User: The target is the DUF2325 domain-containing protein from an unclassified Nitratiruptor.

Target sequence: MGVLLIGADKIKHIKSTLYEMGATKVVHFDCRKKNFHKKIPSDIDMVIFITEYLAHSKMESFKKEAKKRNILTVYSKYNKNELIKKIQTVMRM

Starting minibinder: NKEKRERAERIALHFLIAQKAKALGLDVKKVEEKAFEAKEKGKSLDELLEMFVKATTIDAEAFRKEAKALTEAILSQ

Co-folded model of the target and the binder:
């Protein structure tokens, strides 16, 4: 599955966890730039928000786009174990 | 509707492939890389499922049932 990770600066540790959860592609938007305006890529199945490092307005913009396109959303802190639990919860496991 | 179901099916299948590969002691990243390559060659999700079942000799009927159930759970979001 295609995964878009939004927020955080360095994601190498989380990226390996996502591959173990079934990701085939991981795209990262750090959203640190003023005027960041990228859209969710067309081959994304799940959007993960790393909430600790993400401005509320940018999160709401991507959340609205994901909802409009029926893309699954997950919210997590920058923590491997929490990320696993949040993904499992959205999958009702 | 159709697009939403297809996305849910992709999520479910790849999640289960990763879980089954890990349980079998396989290299999950390598398994998903082969799955991505098959997708790039135009293989359907059903063809990908059959490739995985044949490669691992897991119970095909049980795996399809799990994939269907997880698809419906995702769709009920």
């Amino acid at each position: 599955m295609g995964v878009l990770l939004i927020g955080a600066d360095k994601i190498k540790h989380i990226k390996s966890t996502l591959y173990e959860m079934g990701a085939t592609k991981v795209v990262h938007f750090d959203c640190r730039k003023k005027n960041f305006h990228k859209k969710i890529p067309s081959d994304i199945d799940m959007v993960i928000f790393i909430t600790e490092y993400l401005a509320h307005s940018k999160m709401e913009s991507f959340k609205k786009e994901a909802k409009k396109r029926n893309i699954l959303t997950v919210y997590s802190k920058y923590n491997k174990n929490e990320l696993i639990k949040k993904i499992q919860t959205v999958m009702r496991m | 509707n159709k697009e939403k179901r297809e996305r849910a099916e992709r999520i479910a299948l790849h999640f289960l492939i990763a879980q089954k590969a890990k349980a079998l002691g396989l290299d999950v990243k390598k398994v998903e890389e082969k799955a991505f390559e098959a997708k790039e060659k135009g293989k359907s999700l059903d063809e990908l499922l059959e490739m995985f079942v044949k490669a691992t000799t897991i119970d095909a009927e049980a795996f399809r049932k799990e994939a269907k159930a997880l698809t419906e759970a995702i769709l009920s979001q």

Advisor: Every structure and binding outcome here is computed by prediction, and none is measured.

User: How does the binder swap Gln77→Phe fare?

Advisor: It comes out far behind the starting design in the prediction. Gln77, at the binder's tail, rests against the target's Leu72 and Val90 and hydrogen-bonds to the Val90 backbone. With phenylalanine, no reliable bound arrangement emerges. Its ring has no polar group to stand in for the amide, which may be the cost.

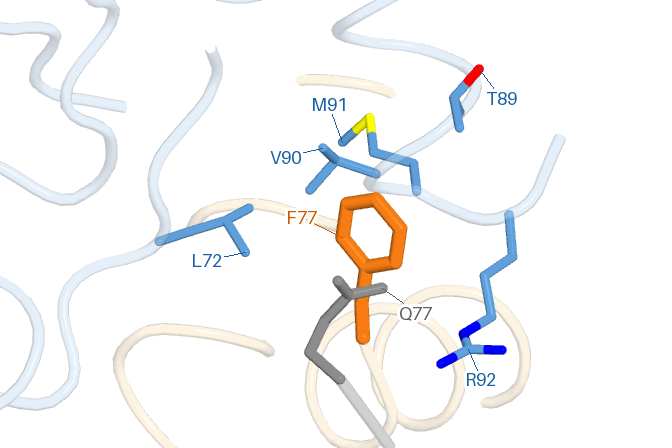
Gln77→Phe overlaid on the parent's pose near target Leu72 and Val90, with the old side chain gray, the new one orange and target residues blue. Here and below, any dashes link polar atoms that lie close in one sampled model; the discussion ignores those that don't recur across predictions.

User: What about Arg10→His, in helix 1?

Advisor: This is predicted to diminish binding sharply. Arg10 forms a salt bridge with the target's Asp45, and the histidine candidate cannot be placed with confidence. Histidine is shorter and mostly uncharged at neutral pH, so it probably cannot sustain that pairing.

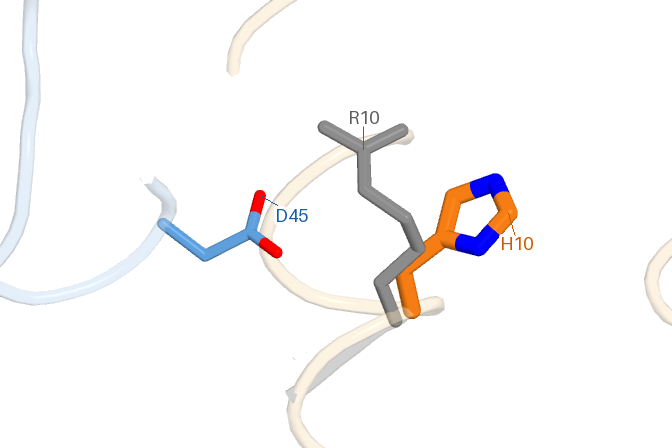
Arg10→His overlaid on the parent's pose beside target Asp45.

User: And His14→Gln, a turn further along?

Advisor: The candidate is predicted to bind much more weakly. His14 lies against a target loop at Gly22 and Thr24, whereas glutamine leaves the docking uncertain. A flat ring may cover the backbone around a glycine better than a flexible amide does.

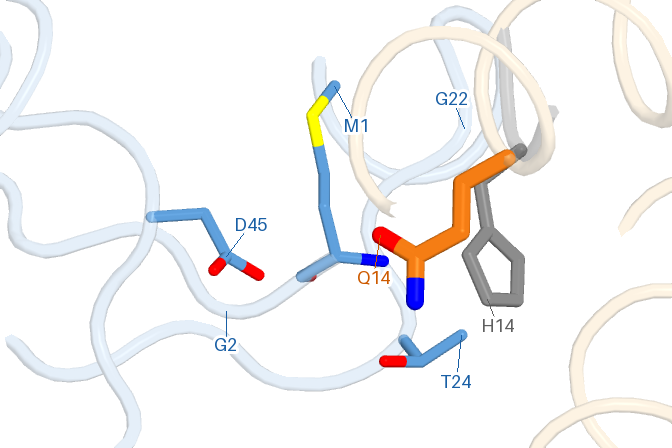
His14→Gln overlaid on the parent's pose near target Met1, Gly22 and Thr24.

User: What does Leu70→Phe do in helix 4?

Advisor: It falls far behind in the prediction. Leu70 makes a nonpolar contact with the target's Met91, and no dependable complex appears after the swap. Phenylalanine is also hydrophobic, so its larger, stiffer shape is the likelier problem.

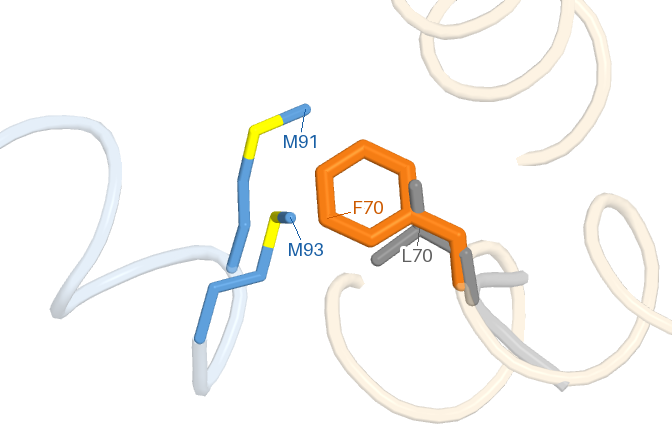
Leu70→Phe overlaid on the parent's pose near target Met91 and Met93.

User: How about Phe15→Tyr, in helix 1?

Advisor: This swap is predicted to boost binding, and the candidate becomes the parent. Tyrosine sits against the target's Met21 and Met91, just as phenylalanine does, while the binder's Gln19 gains a hydrogen bond to the backbone of target Glu20. The added hydroxyl has no evident partner, so it may help indirectly by adjusting how the helix sits.

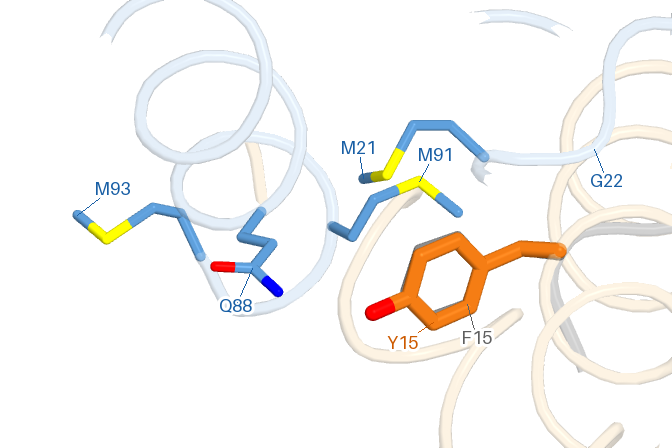
Phe15→Tyr with target Met21, Gln88 and Met91.

User: What happens with Ser76→Met, at the end of helix 4?

Advisor: Predicted binding is essentially unchanged, and the parent keeps serine. Ser76 hydrogen-bonds to the backbone of the target's Met93, while methionine finds no lasting contact. That bond joins two chain ends, which are often mobile, and it appears to contribute little.

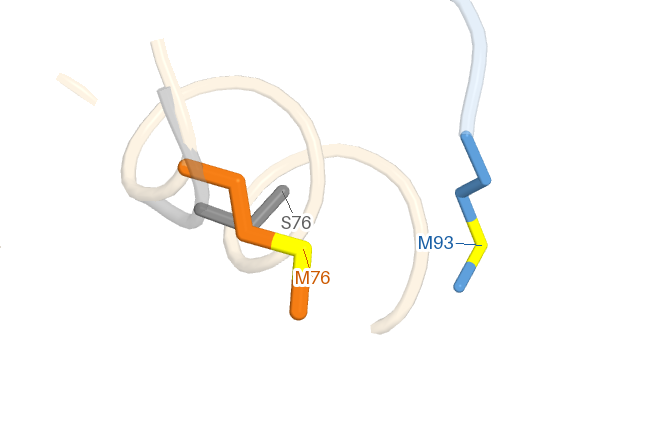
Ser76→Met beside target Met93.

User: And Ala18→Pro, in helix 1?

Advisor: The prediction puts it far behind the parent. Ala18 touches the target's Glu20, but the proline candidate has no well-defined position on the target. Proline lacks the backbone amide hydrogen that a helix relies on, so it probably distorts the main binding helix.

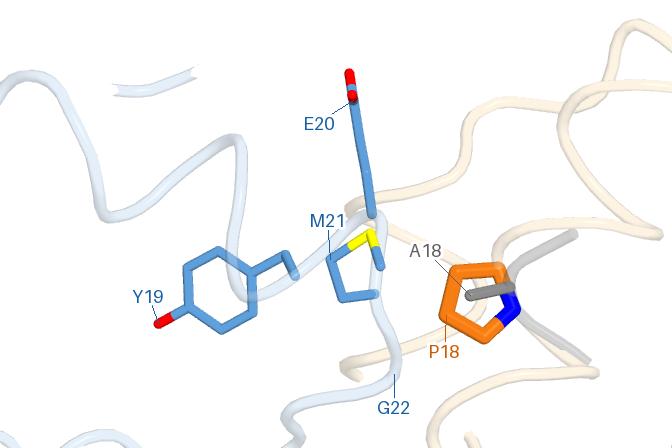
Ala18→Pro overlaid on the parent's pose near target Glu20 and Met21.

User: What comes of Lys4→Gln, near the start of that helix?

Advisor: This candidate is predicted to bind more tightly, and Gln4 is carried forward with Tyr15. Lysine simply leans on the target's Asn70. Glutamine keeps that contact and adds a hydrogen bond, plausibly because amides can both donate and accept, making them good partners for each other. Elsewhere, the binder's Lys22 comes into contact with target Glu20.

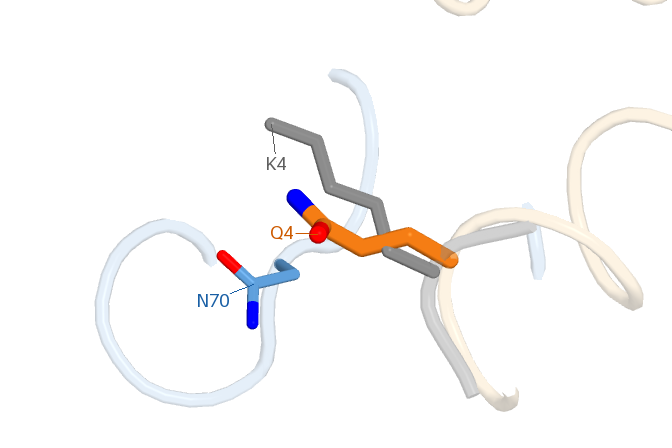
Lys4→Gln beside target Asn70.

User: How does Ala73→His, in helix 4, compare?

Advisor: It comes out ahead in the prediction and becomes the parent. Alanine only grazes the target's Met91 and Arg92. Histidine reaches far enough to settle against both and hydrogen-bond to the backbone of target Val90, which likely explains the gain.

Contacts shift along helix 1 too. The binder's Arg7 loses its salt bridge with target Asp45 and its bond to the Asn70 backbone, and ends up near the like-charged target Arg69. Meanwhile, binder Arg10 presses against Asp45, and binder Ala18 trades target Glu20 for Met21.

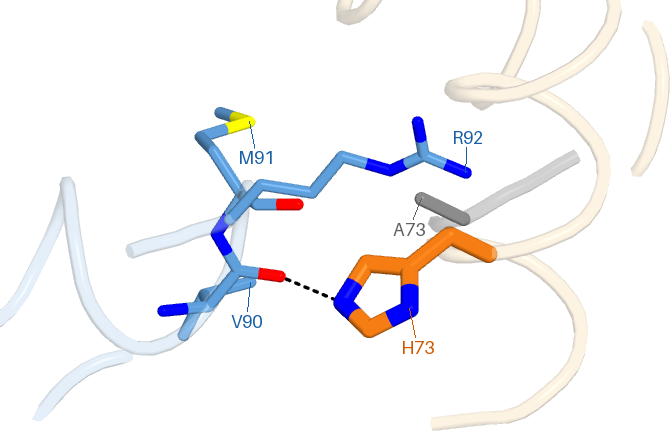
Ala73→His with target Val90, Met91 and Arg92.

User: What about Ile11→Ser, in helix 1?

Advisor: Binding is predicted to be far weaker. Ile11 nestles among the target's Met1, Asp45, Leu72 and Met91, and the serine candidate yields no trustworthy complex. A small polar side chain would presumably leave this largely hydrophobic patch unfilled.

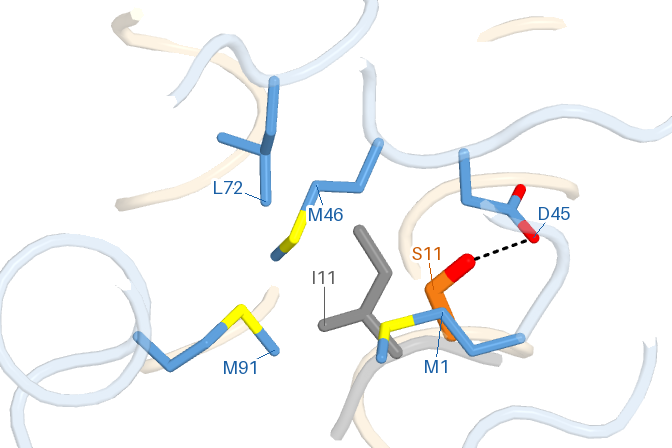
Ile11→Ser with target Met1, Asp45, Leu72 and Met91.

User: And Ile74→Tyr, in helix 4?

Advisor: That swap is predicted to diminish binding greatly. Ile74 is among the binder side chains gathered around the target's Met91, and with tyrosine the binder's placement becomes doubtful. A long ring with a polar tip may not fit into that cluster.

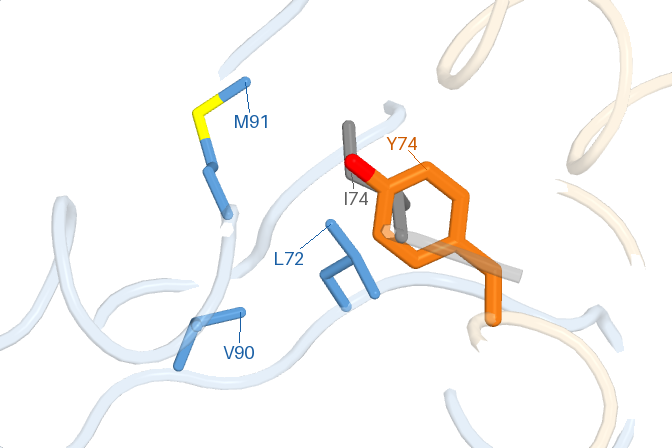
Ile74→Tyr with target Leu72, Val90 and Met91.

User: How does Ala18→Glu fare?

Advisor: It lands far behind in the prediction. In this parent, the methyl of Ala18 meets the target's Met21, and glutamate gives no convincing bound structure. It would bring bulk and negative charge next to that methionine and the target's acidic Glu20, and either property could be responsible.

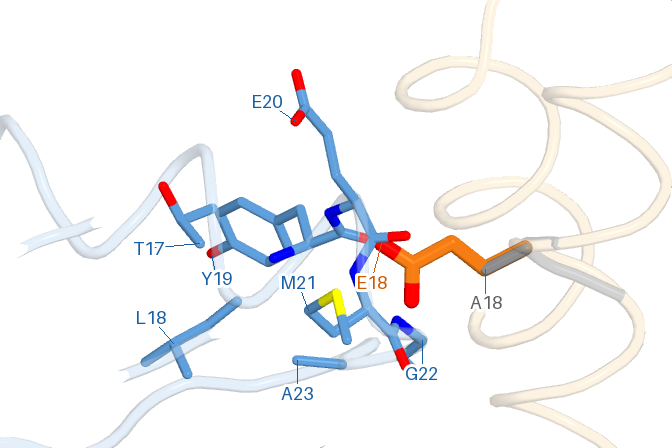
Ala18→Glu overlaid on the parent's pose near target Glu20, Met21 and Gly22.

User: What if Ala18→Val is paired with Phe36→Met, in helix 2?

Advisor: Together they are predicted to bind much more weakly than the parent. There, Ala18 touches target Met21 and Phe36 rests on target Thr24, but the double swap leaves the complex unresolved. Branched valine may crowd its site, or methionine may replace the flat ring poorly. Neither swap appears alone, so the loss cannot be assigned to one.

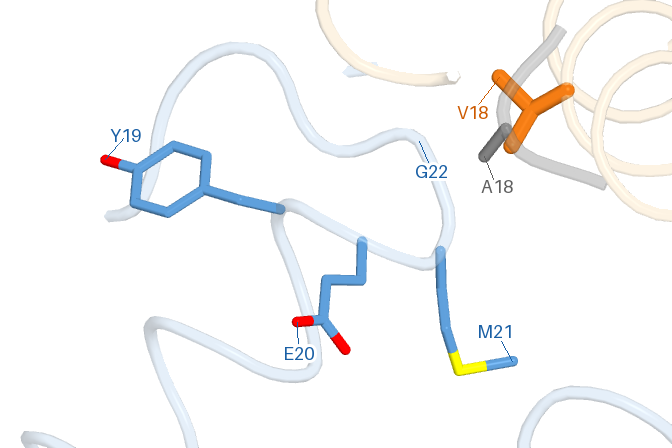
Ala18→Val with target Tyr19, Glu20, Met21 and Gly22.

User: And Ala18→Ile by itself?

Advisor: It comes out far behind in the prediction. Alanine's contact with target Met21 gives way to an uncertain docking, even though isoleucine is nonpolar. Taken with the other swaps here, this suggests that the position needs a small residue that favors a helix.

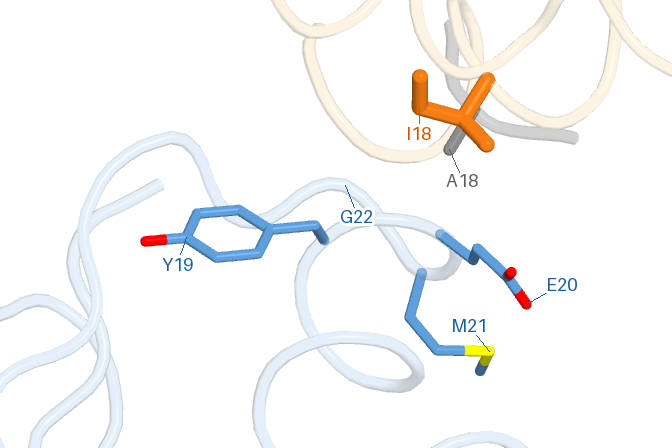
Ala18→Ile with target Tyr19, Glu20, Met21 and Gly22.

User: What do Tyr15→Leu and Ala69→Glu do together?

Advisor: The pair is predicted to diminish binding severely. Tyr15 spans the target's Met21 and Met91, while Ala69, in helix 4, has no consistent contact. The candidate cannot be positioned reliably. Losing the ring is the more obvious suspect, but an effect of the new charge cannot be excluded.

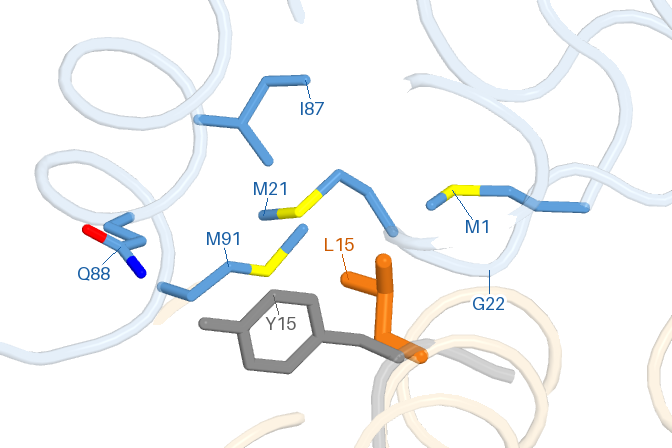
Tyr15→Leu overlaid on the parent's pose near target Met21, Ile87 and Met91.

User: How about Leu70→Tyr?

Advisor: The prediction places it far behind the parent. Tyrosine still touches the target's Met91, as leucine does, but binder Ala18 loses target Met21 and binder Val28 loses target Glu20. Binder Arg7 also moves away from target Arg69. The larger ring may tilt the binder off its other contacts, and excess bulk would also account for the result with phenylalanine here.

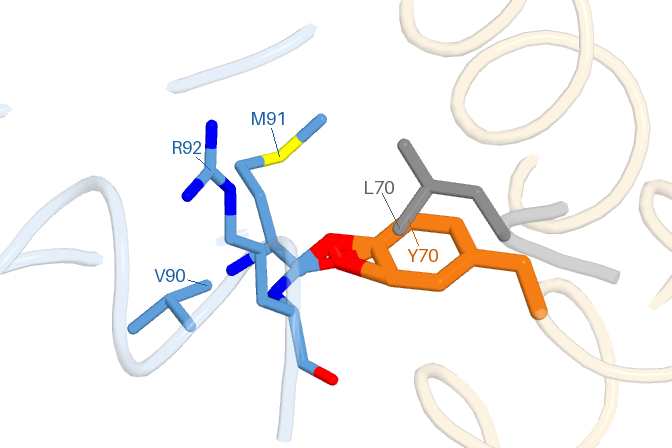
Leu70→Tyr with target Val90, Met91 and Arg92.

User: What does Tyr15→Ile do?

Advisor: This candidate is predicted to bind far more weakly. Where tyrosine reaches both Met21 and Met91 of the target, isoleucine produces no credible binding mode. Methionines associate well with aromatic rings, and a shorter, branched side chain probably cannot bridge the two.

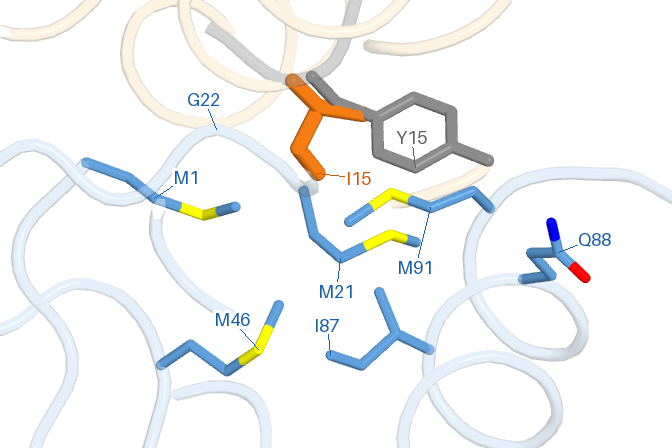
Tyr15→Ile overlaid on the parent's pose near target Met21, Ile87 and Met91.

User: And Tyr15→Phe, restoring the starting residue?

Advisor: It comes out far behind the parent in the prediction. The ring keeps target Met91 but now touches Met93 instead of Met21, and the binder's His14 loses target Thr24. An aromatic ring alone seems insufficient. The hydroxyl may help keep it oriented, though the contacts do not show how.

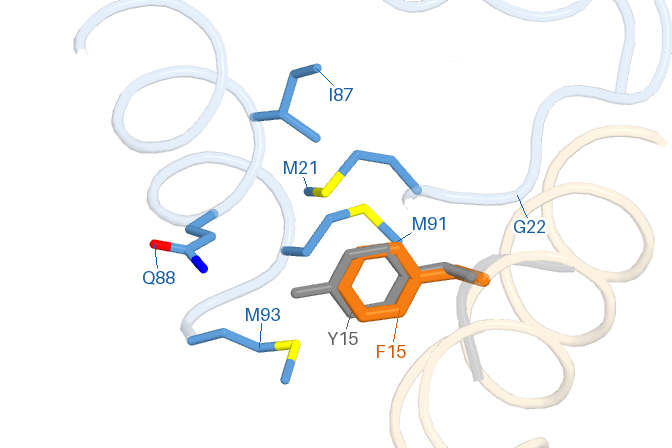
Tyr15→Phe with target Met21, Met91 and Met93.

User: What about Val28→Leu with Glu32→Arg, both in helix 2?

Advisor: The pair is predicted to boost binding, and both swaps are kept. Leu28 holds valine's contact with the target's Glu20. Glu32 lies against target Gly22 and Thr24, whereas Arg32 rests on target Tyr19. Arginine pairs well with aromatic rings and may suit the neighborhood of acidic Glu20, while leucine offers extra reach. Because the swaps come together, neither can take the credit alone.

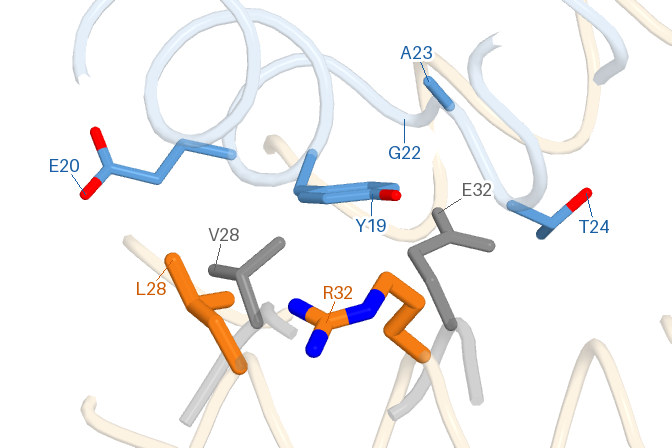
Val28→Leu and Glu32→Arg with target Tyr19, Glu20, Gly22 and Thr24.

User: Which candidate is best overall?

Advisor: That last one, which comes out far ahead of the start in the prediction and has a confidently modelled interface. It carries Lys4→Gln, Phe15→Tyr, Val28→Leu, Glu32→Arg and Ala73→His.

Final sequence: NKEQRERAERIALHYLIAQKAKALGLDLKKVREKAFEAKEKGKSLDELLEMFVKATTIDAEAFRKEAKALTEHILSQ

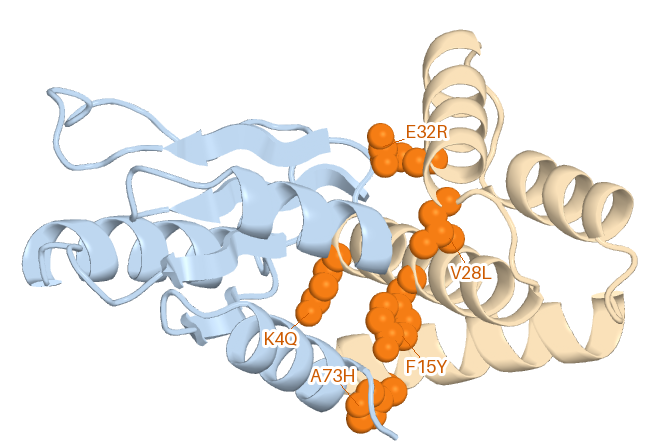
The whole final complex, with the target pale blue, the binder pale orange and side chains that differ from the start as orange spheres.

User: So what does this target want from a binder?

Advisor: The predictions favor a closely fitted hydrophobic cluster around the target's Met91, built from the binder's Ile11, Tyr15, Leu70 and Ile74. That means branched aliphatic side chains at 11, 70 and 74, and specifically tyrosine at 15. Beside the cluster, they favor a small Ala18 against target Met21 and the His14 ring over target Gly22.

Around the edge, they favor polar side chains that reach a partner. The binder's Arg10 pairs with target Asp45, Gln4 meets target Asn70, Arg7 bonds to the target backbone at Arg69 and Asn70, and His73 does so at Val90 and Arg92. On helix 2, Leu28 and Arg32 are favored as a pair, facing target Glu20 and Tyr19. Binder position 76 appears tolerant.

The predictions argue against aromatic rings at binder positions 70 and 74, proline or added bulk at 18, a small polar residue at 11, and giving up the charge at 10 or the ring at 14. Phenylalanine at 77 is also disfavored in the starting design, although Gln77 is not among the final contacts. Extra hydrophobic bulk is not enough for this surface, where predicted binding appears to depend on a close match of shape.